Researcher: The target is bacterial holo-[acyl-carrier-protein] synthase: MIKGIGIDIVRIARMEQAIARWGTPFLTRIFHPEEIAYSQRQARPGQHFSARFAAKEALLKSLQTGIGSGIAWREIVVRTAPNGAPRLDLQGKARCIAEARGVRQIYLSLSHDQDYAIAQVILEGENR

The starting nanobody, numbered sequentially along its chain, is: QVQLQESGGGLVQAGGSLRLSCAASRSISSRWETNWYRQPPGMQRELVATIFRSGITFYADSVKGRFTISRDRARNTVYLQMNSLKPEDTGVYYCNAENFYRSDDDEPDYWGQGTQVTVSS

Backbone model:
Amino acid sequence: MIKGIGIDIVRIARMEQAIARWGTPFLTRIFHPEEIAYSQRQARPGQHFSARFAAKEALLKSLQTGIGSGIAWREIVVRTAPNGAPRLDLQGKARCIAEARGVRQIYLSLSHDQDYAIAQVILEGENR
Amino acid sequence: QVQLQESGGGLVQAGGSLRLSCAASRSISSRWETNWYRQPPGMQRELVATIFRSGITFYADSVKGRFTISRDRARNTVYLQMNSLKPEDTGVYYCNAENFYRSDDDEPDYWGQGTQVTVSS
Repeated sequence: MIKGIGIDIVRIARMEQAIARWGTPFLTRIFHPEEIAYSQRQARPGQHFSARFAAKEALLKSLQTGIGSGIAWREIVVRTAPNGAPRLDLQGKARCIAEARGVRQIYLSLSHDQDYAIAQVILEGENR
Repeated sequence: QVQLQESGGGLVQAGGSLRLSCAASRSISSRWETNWYRQPPGMQRELVATIFRSGITFYADSVKGRFTISRDRARNTVYLQMNSLKPEDTGVYYCNAENFYRSDDDEPDYWGQGTQVTVSS
């Protein structure tokens, strides 16, 4: 049963501007240390930060939760599977909310061009 | 086209408080960021506070802990609550919203006309 769907798009230049302006405090508020390390190793770090931001926003939209839900953005973690595919790992309150809603599986898809990164999240769970 | 209008400035003694408002003629809640800048006398305009569309906020080091940016989506208004004001906070305060609804980079951001804040010793 589909429990929710979310999509988000991020302009990479805006992400890069935010990182240049706010630096490490911006990165650490939003991204898990593993996401920062992964993204900074890439040829275009801003692209990877943008994709991960989009993934977190898409996850929040799929749960239909607002900013006041108490979820820290770092709790919604994009990890890389051994085959290179991205997946979401929910921690803390994000995980509790997803479990309470009956979510059993989270699907993540990422895409980008030179200007934008996009993420789609589908939540699947138990019937009834 | 978005029109931004700042209000709430004035003269206040050091240690006092002011709340600035930035009223938008249309919704700005989907903008990537909405900002407060200030221009101290004889100095360049500097960024003071940012609220991103996600609701995450950031502050310049000089105002952290004293200023709070917030928004009211229903009223299309962004606020700057300024506490424990110091003479160095004196300046013209501007709000700024990024033009997101058009996908090209040539569209200018939106700026208000500014509101004067004067903090006396």

Modeller: Every structure and outcome here is a model's prediction, plausible but untested by experiment.

Researcher: What does W32F/T50I/I56L/D109N do to the nanobody?

Modeller: Predicted affinity decreases sharply. In the starting design, CDR1's Trp32 rests on target Val10, Arg14, Met15 and Phe53. In CDR2, Thr50 meets target Trp22, and Ile56 meets Ile30 and Trp73, while CDR3's Asp109 pairs with target Arg14. The variant cannot be placed reliably, so no single swap can be blamed.

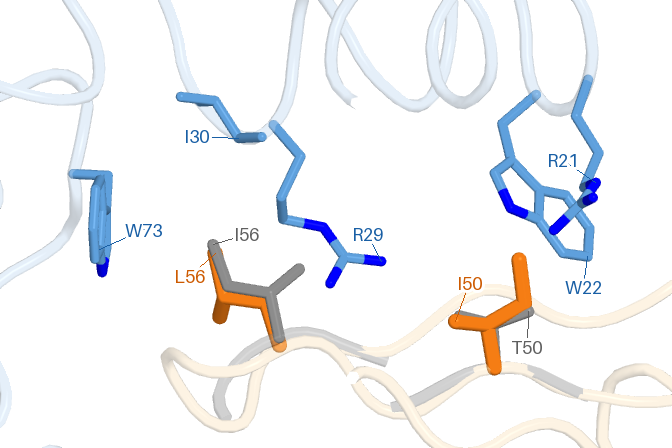
I56L and T50I overlaid on the earlier pose near target Trp22, Ile30 and Trp73, with old side chains gray, new ones orange and target residues blue. In every panel, a dashed line is a polar contact in that particular model; the text goes by what most predictions agree on, which may be fewer bonds.

Researcher: And E33N/F58Y/D105F?

Modeller: It scores far below the starting design, with its position on the target uncertain. Asn33 cannot keep CDR1's salt bridge to target Arg21. Tyr58 adds a hydroxyl to the CDR2 ring that lay against target Trp22, Pro25, Phe26 and Arg29, possibly an unwelcome polar group there. The binder's Asp105 had only grazed the target.

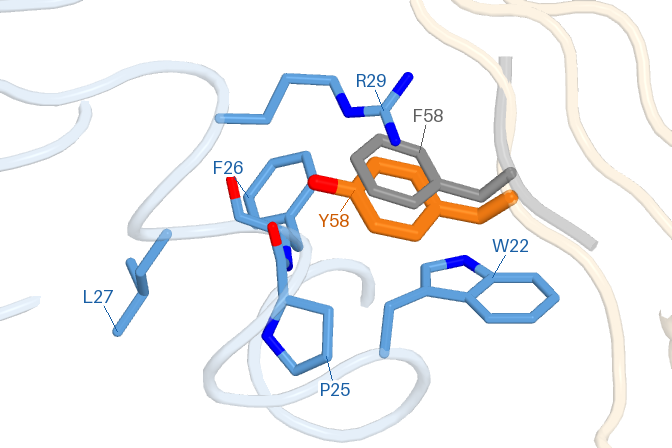
F58Y beside target Trp22, Pro25, Phe26 and Arg29.

Researcher: How does I56M/F100M/P108Y fare?

Modeller: Predicted affinity increases, making this the incumbent, the design later steps build on. Flexible Met56 keeps target Ile30 and Trp73 and also reaches Arg29. In CDR3, Tyr108 makes a backbone hydrogen bond to target Arg14 where proline had no lasting contact, and position 100 stays unengaged. Either new contact could explain the gain.

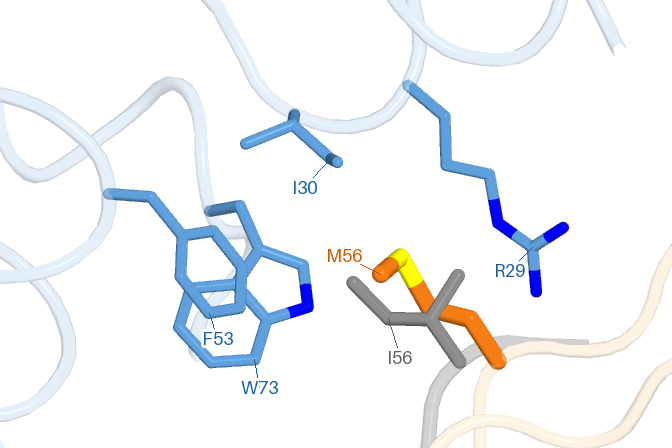
I56M among target Arg29, Ile30, Phe53 and Trp73.

Researcher: What about M56Y/N99S?

Modeller: The result falls far below the incumbent, and no dependable binding mode emerges. A rigid tyrosine may fit poorly where Met56 lay along target Arg29, Ile30 and Trp73. CDR3's Asn99 only brushed target Arg14, but its swap could matter too.

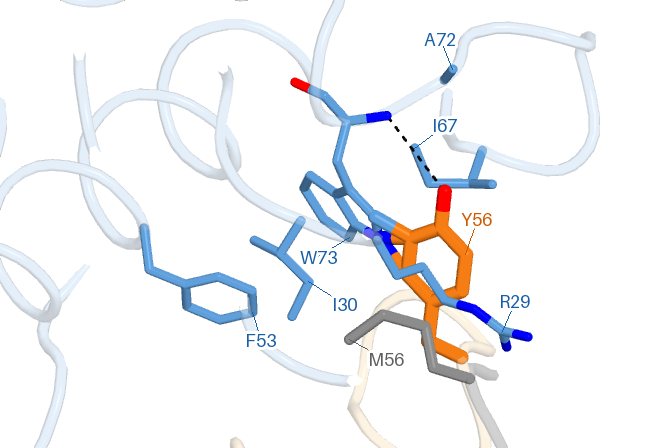
M56Y near target Arg29, Ile30 and Trp73.

Researcher: Next is W32Y/N35Y/T57V/R102S.

Modeller: That brings a large decrease in predicted affinity. Tyr35 in CDR1 gains a hydrogen bond to target Arg21, but Tyr32 gives up the tryptophan's whole patch. Val57 loses CDR2's backbone bond to target Arg29, Ser102 is unengaged, and the binder's Asp109 parts from target Arg14. The losses apparently outweigh the gain.

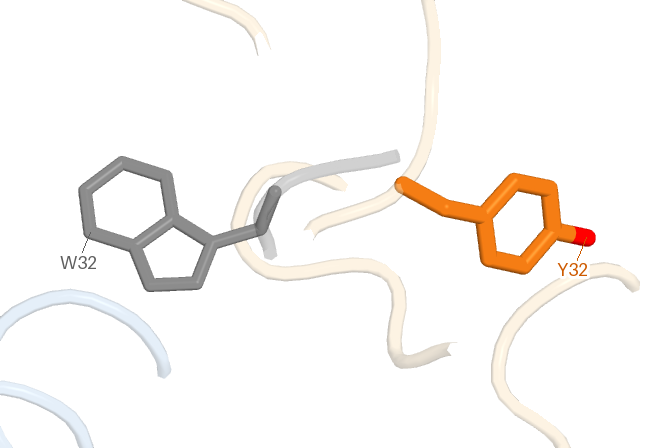
W32Y, with the old binder overlaid on the new pose and no target residue near enough to draw.

Researcher: What happens with S54T/T57S/F58W/Y108K?

Modeller: It scores well below the incumbent and has no trustworthy placement. The swaps alter CDR2 residues touching target Trp73, Arg29 and the Trp22 patch, where tryptophan may be too bulky. Lys108 also puts positive charge at a position that bonded to target Arg14.

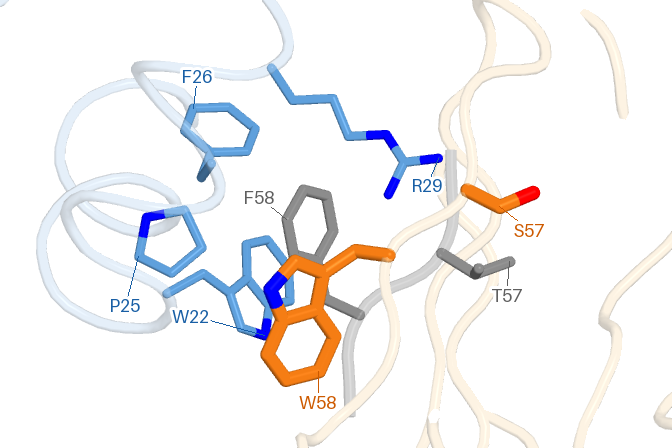
F58W and T57S beside target Trp22, Pro25, Phe26 and Arg29.

Researcher: And Y59Q/N99T?

Modeller: This scores above the incumbent and replaces it. CDR2's position 59 only skims target Trp22 either way, but Thr99 gains a backbone hydrogen bond to target Arg14. Its neighbours engage too: Glu98 reaches target Gln17 and Arg21, and Met100 meets Val10, which the binder's Trp32 leaves. Branched threonine may favor a useful CDR3 shape.

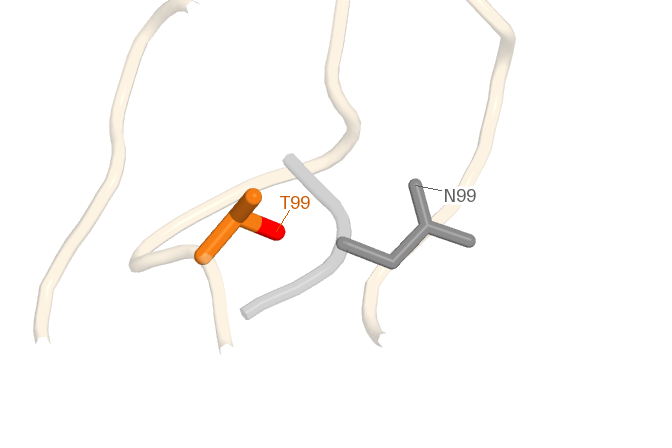
N99T, with the old binder superimposed on the new pose and no target residue within drawing range.

Researcher: What does T57E/F58Y/M100E/Y108H give?

Modeller: A steep decrease in predicted affinity. Glu57 loses the backbone bond to target Arg29, and Tyr58 keeps Trp22 and Phe26 but lets go of Pro25 and Arg29. Glu100 and His108 both disengage, abandoning contacts that included target Arg11 and Arg14. Nearby arginines evidently do not guarantee an acid a partner.

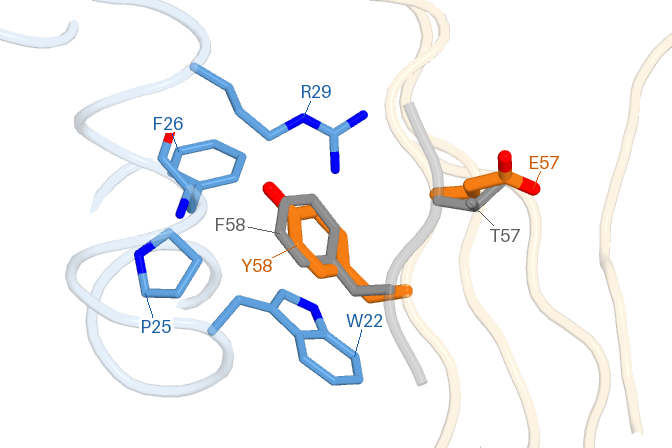
F58Y and T57E by target Trp22, Pro25, Phe26 and Arg29.

Researcher: How about E33D/S103D?

Modeller: It scores below the incumbent. The shorter Asp33 pairs with target Arg14 instead of Arg21, while neighbouring Trp32 loses target Arg14 and Phe53. CDR3's position 103 has no persistent partner before or after. The rearrangement in CDR1 may be the cost.

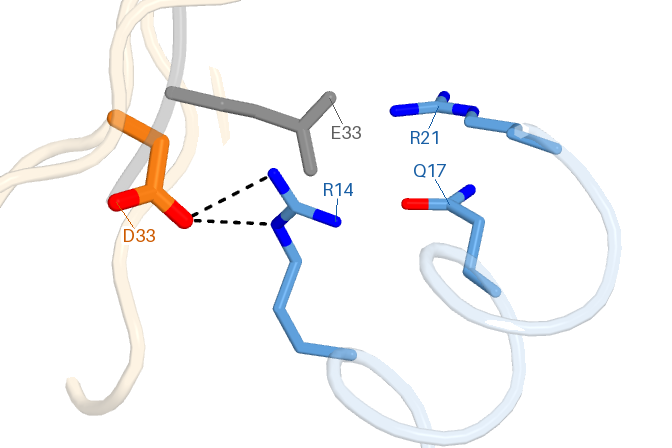
E33D near target Arg14, Gln17 and Arg21.

Researcher: And T50M/D109W?

Modeller: Predicted affinity decreases greatly, leaving the complex poorly defined. Thr50 both nestled against target Trp22 and hydrogen-bonded to it, and methionine, like isoleucine earlier, lacks its hydroxyl. Trp109 also removes the charge that paired with target Arg14. Either loss could be responsible.

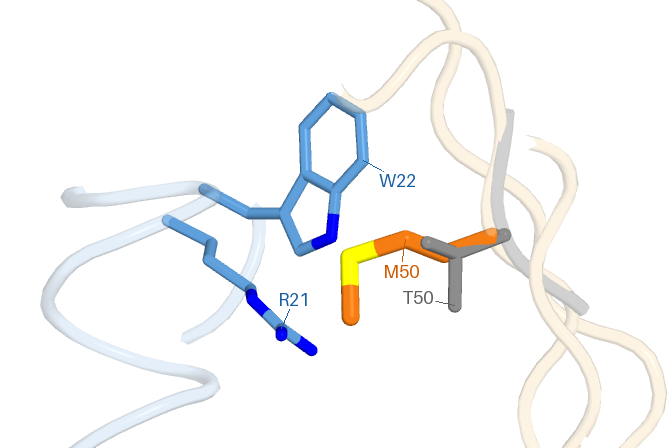
T50M overlaid on the earlier pose beside target Arg21 and Trp22.

Researcher: What comes of R53A/Q59Y/E98D/R102Y?

Modeller: Predicted affinity increases, and this becomes the incumbent. The binder shifts on the target. Tyr102, replacing an idle arginine, pairs backbone to backbone with target Ile9 and lies against Ile9 and Tyr116. Asp98 bridges target Arg11 and Arg14, where glutamate bridged Arg14 and Arg21. Ala53 drops CDR2's salt bridge to target Asp8, but CDR1's Arg31 now pairs with Asp8 and Glu57, despite target Lys61 nearby. The restored Tyr59 remains peripheral, and the binder's Trp32 and Glu33 shed earlier contacts. The gain belongs to the whole set.

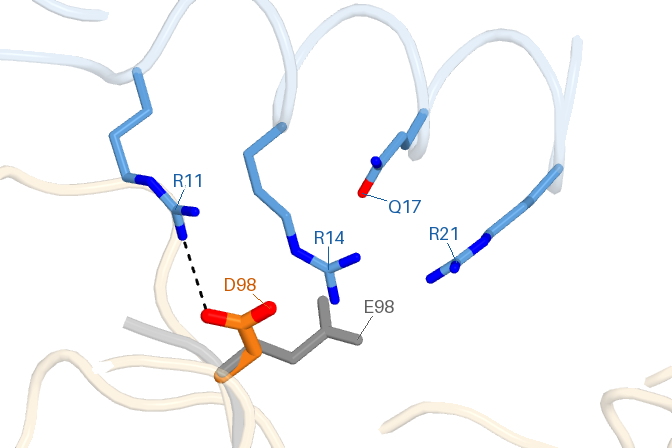
E98D among target Arg11, Arg14, Gln17 and Arg21.

Researcher: Then R31Y/S54L?

Modeller: This lands far below the incumbent. Leu54 fits against target Ile30, Phe53 and Trp73, where serine hardly reached. But uncharged Tyr31 forfeits the salt bridges to target Asp8 and Glu57, and the binder's Glu33 and Asp98 lose Arg14 and Arg11, respectively. The extra hydrophobic contact seems unable to compensate.

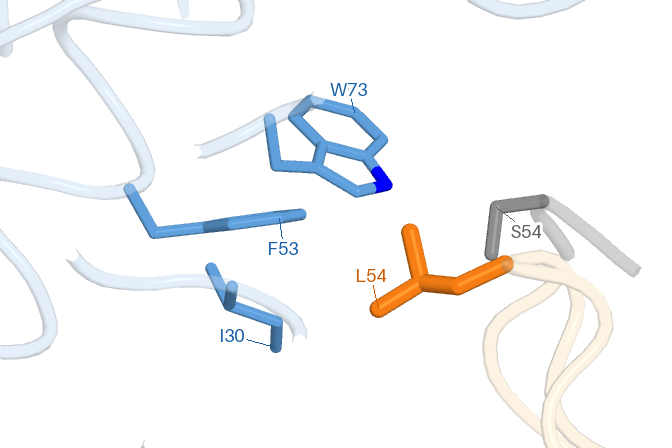
S54L beside target Ile30, Phe53 and Trp73.

Researcher: What about Y101E/Y102L/Y108L, all in CDR3?

Modeller: Predicted affinity decreases markedly. Tyr101 covered target Asp8, Phe53 and Glu57 and hydrogen-bonded to Glu57. Glutamate loses all that, plausibly repelled by those acids. Leu102 keeps its side-chain contacts but not the backbone pairing with target Ile9, while Leu108 still touches target Arg11.

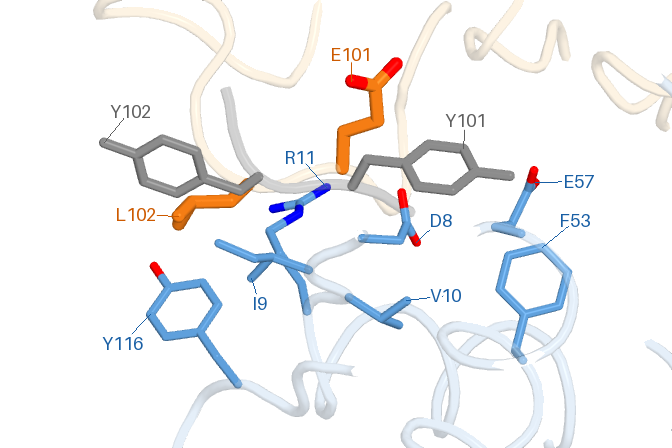
Y101E and Y102L near target Asp8, Ile9, Phe53, Glu57 and Tyr116.

Researcher: And M56L/F58M/Y108P?

Modeller: It scores far below the incumbent. Leu56 retains target Arg29 and Ile30, but Met58 loses Arg29 and Pro108 nearly leaves Arg11. The binder's Phe52 also slips off target Ala18. Flat rings may cover these surfaces better, though such modest changes only partly explain the drop.

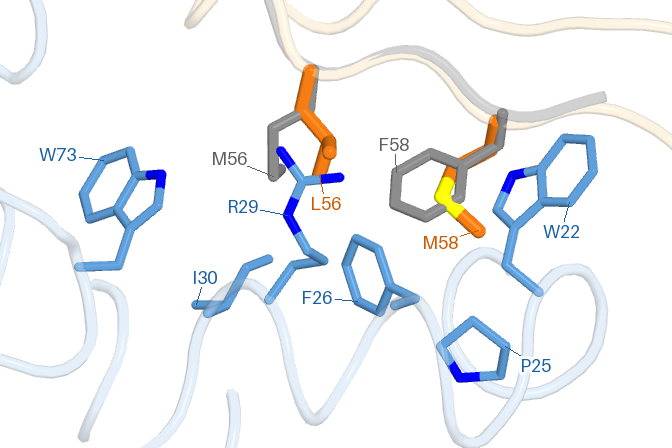
F58M and M56L along target Trp22, Pro25, Phe26, Arg29 and Ile30.

Researcher: How does E33Y/Y102I do?

Modeller: Predicted affinity decreases substantially. Tyr33 gives up the salt bridge to target Arg14. Ile102, like leucine, touches target Ile9 and Tyr116 without the backbone pairing, hinting that tyrosine seats the loop better. Elsewhere, the binder's Phe52 loses target Ala18 and Trp22, and its Arg31 loses Glu57.

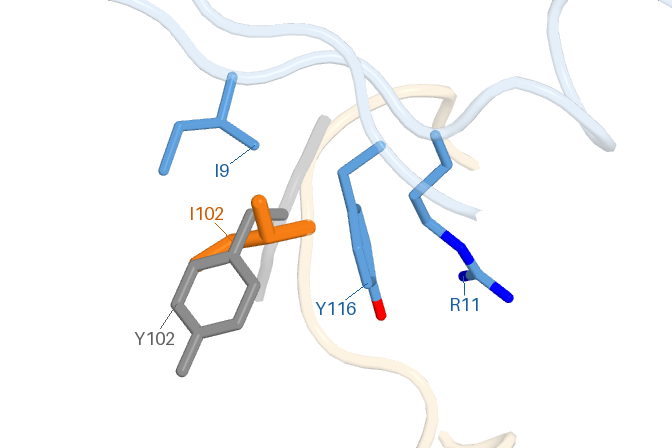
Y102I beside target Ile9, Arg11 and Tyr116.

Researcher: And F58I/Y101W?

Modeller: It scores far below the incumbent, with no convincing docked arrangement. Isoleucine removes the ring facing target Trp22 and Phe26, and tryptophan replaces Tyr101 with a larger ring lacking the hydroxyl suited to target Glu57. Their effects cannot be separated.

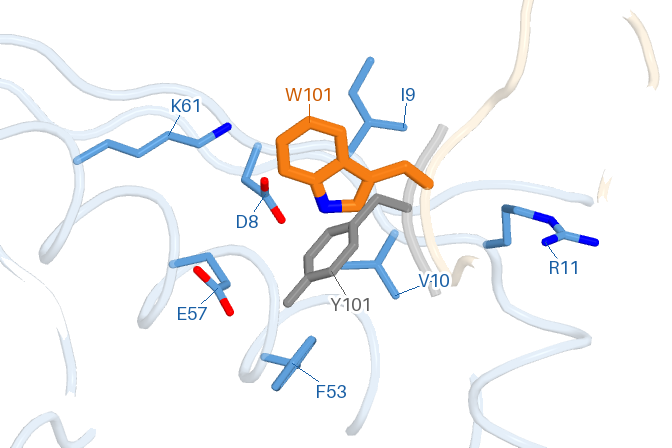
Y101W near target Asp8, Phe53, Glu57 and Lys61.

Researcher: Which design is best overall, and what does this target want?

Modeller: The best carries R53A/I56M/E98D/N99T/F100M/R102Y/P108Y. It scores far above the start, with a confidently modelled interface: QVQLQESGGGLVQAGGSLRLSCAASRSISSRWETNWYRQPPGMQRELVATIFASGMTFYADSVKGRFTISRDRARNTVYLQMNSLKPEDTGVYYCNADTMYYSDDDEYDYWGQGTQVTVSS

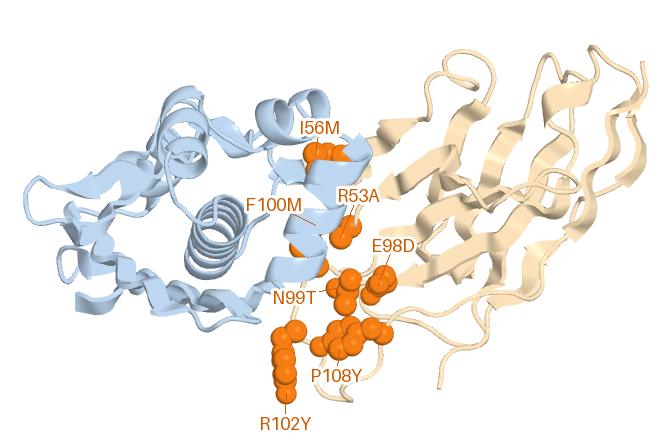
The final complex, target pale blue and binder pale orange, with side chains that differ from the start as orange spheres.

The predictions favor hydrophobic cover for the target's helical patch from Ala18 to Ile30, supplied by the binder's Leu47, Phe52, Met56 and Phe58, with small, polar Thr50 bonding to target Trp22. They favor matched charges: binder acids at 33 and 98 for target Arg14 and Arg11, and Arg31 for target Asp8 and Glu57.

They also favor a CDR3 running along the target's strand, with Thr99 and Met100 bonding through their backbones to Arg11, and Tyr102 to Ile9. Met100 covers target Met15 and Phe53, Tyr101 bonds to Glu57, and Tyr108 rests on Arg11.

They argue against replacing the binder's Phe58 or Tyr101, enlarging Thr50, neutralizing Arg31 or Glu33, or making position 102 aliphatic. Since swaps always came in groups, each preference is an inference.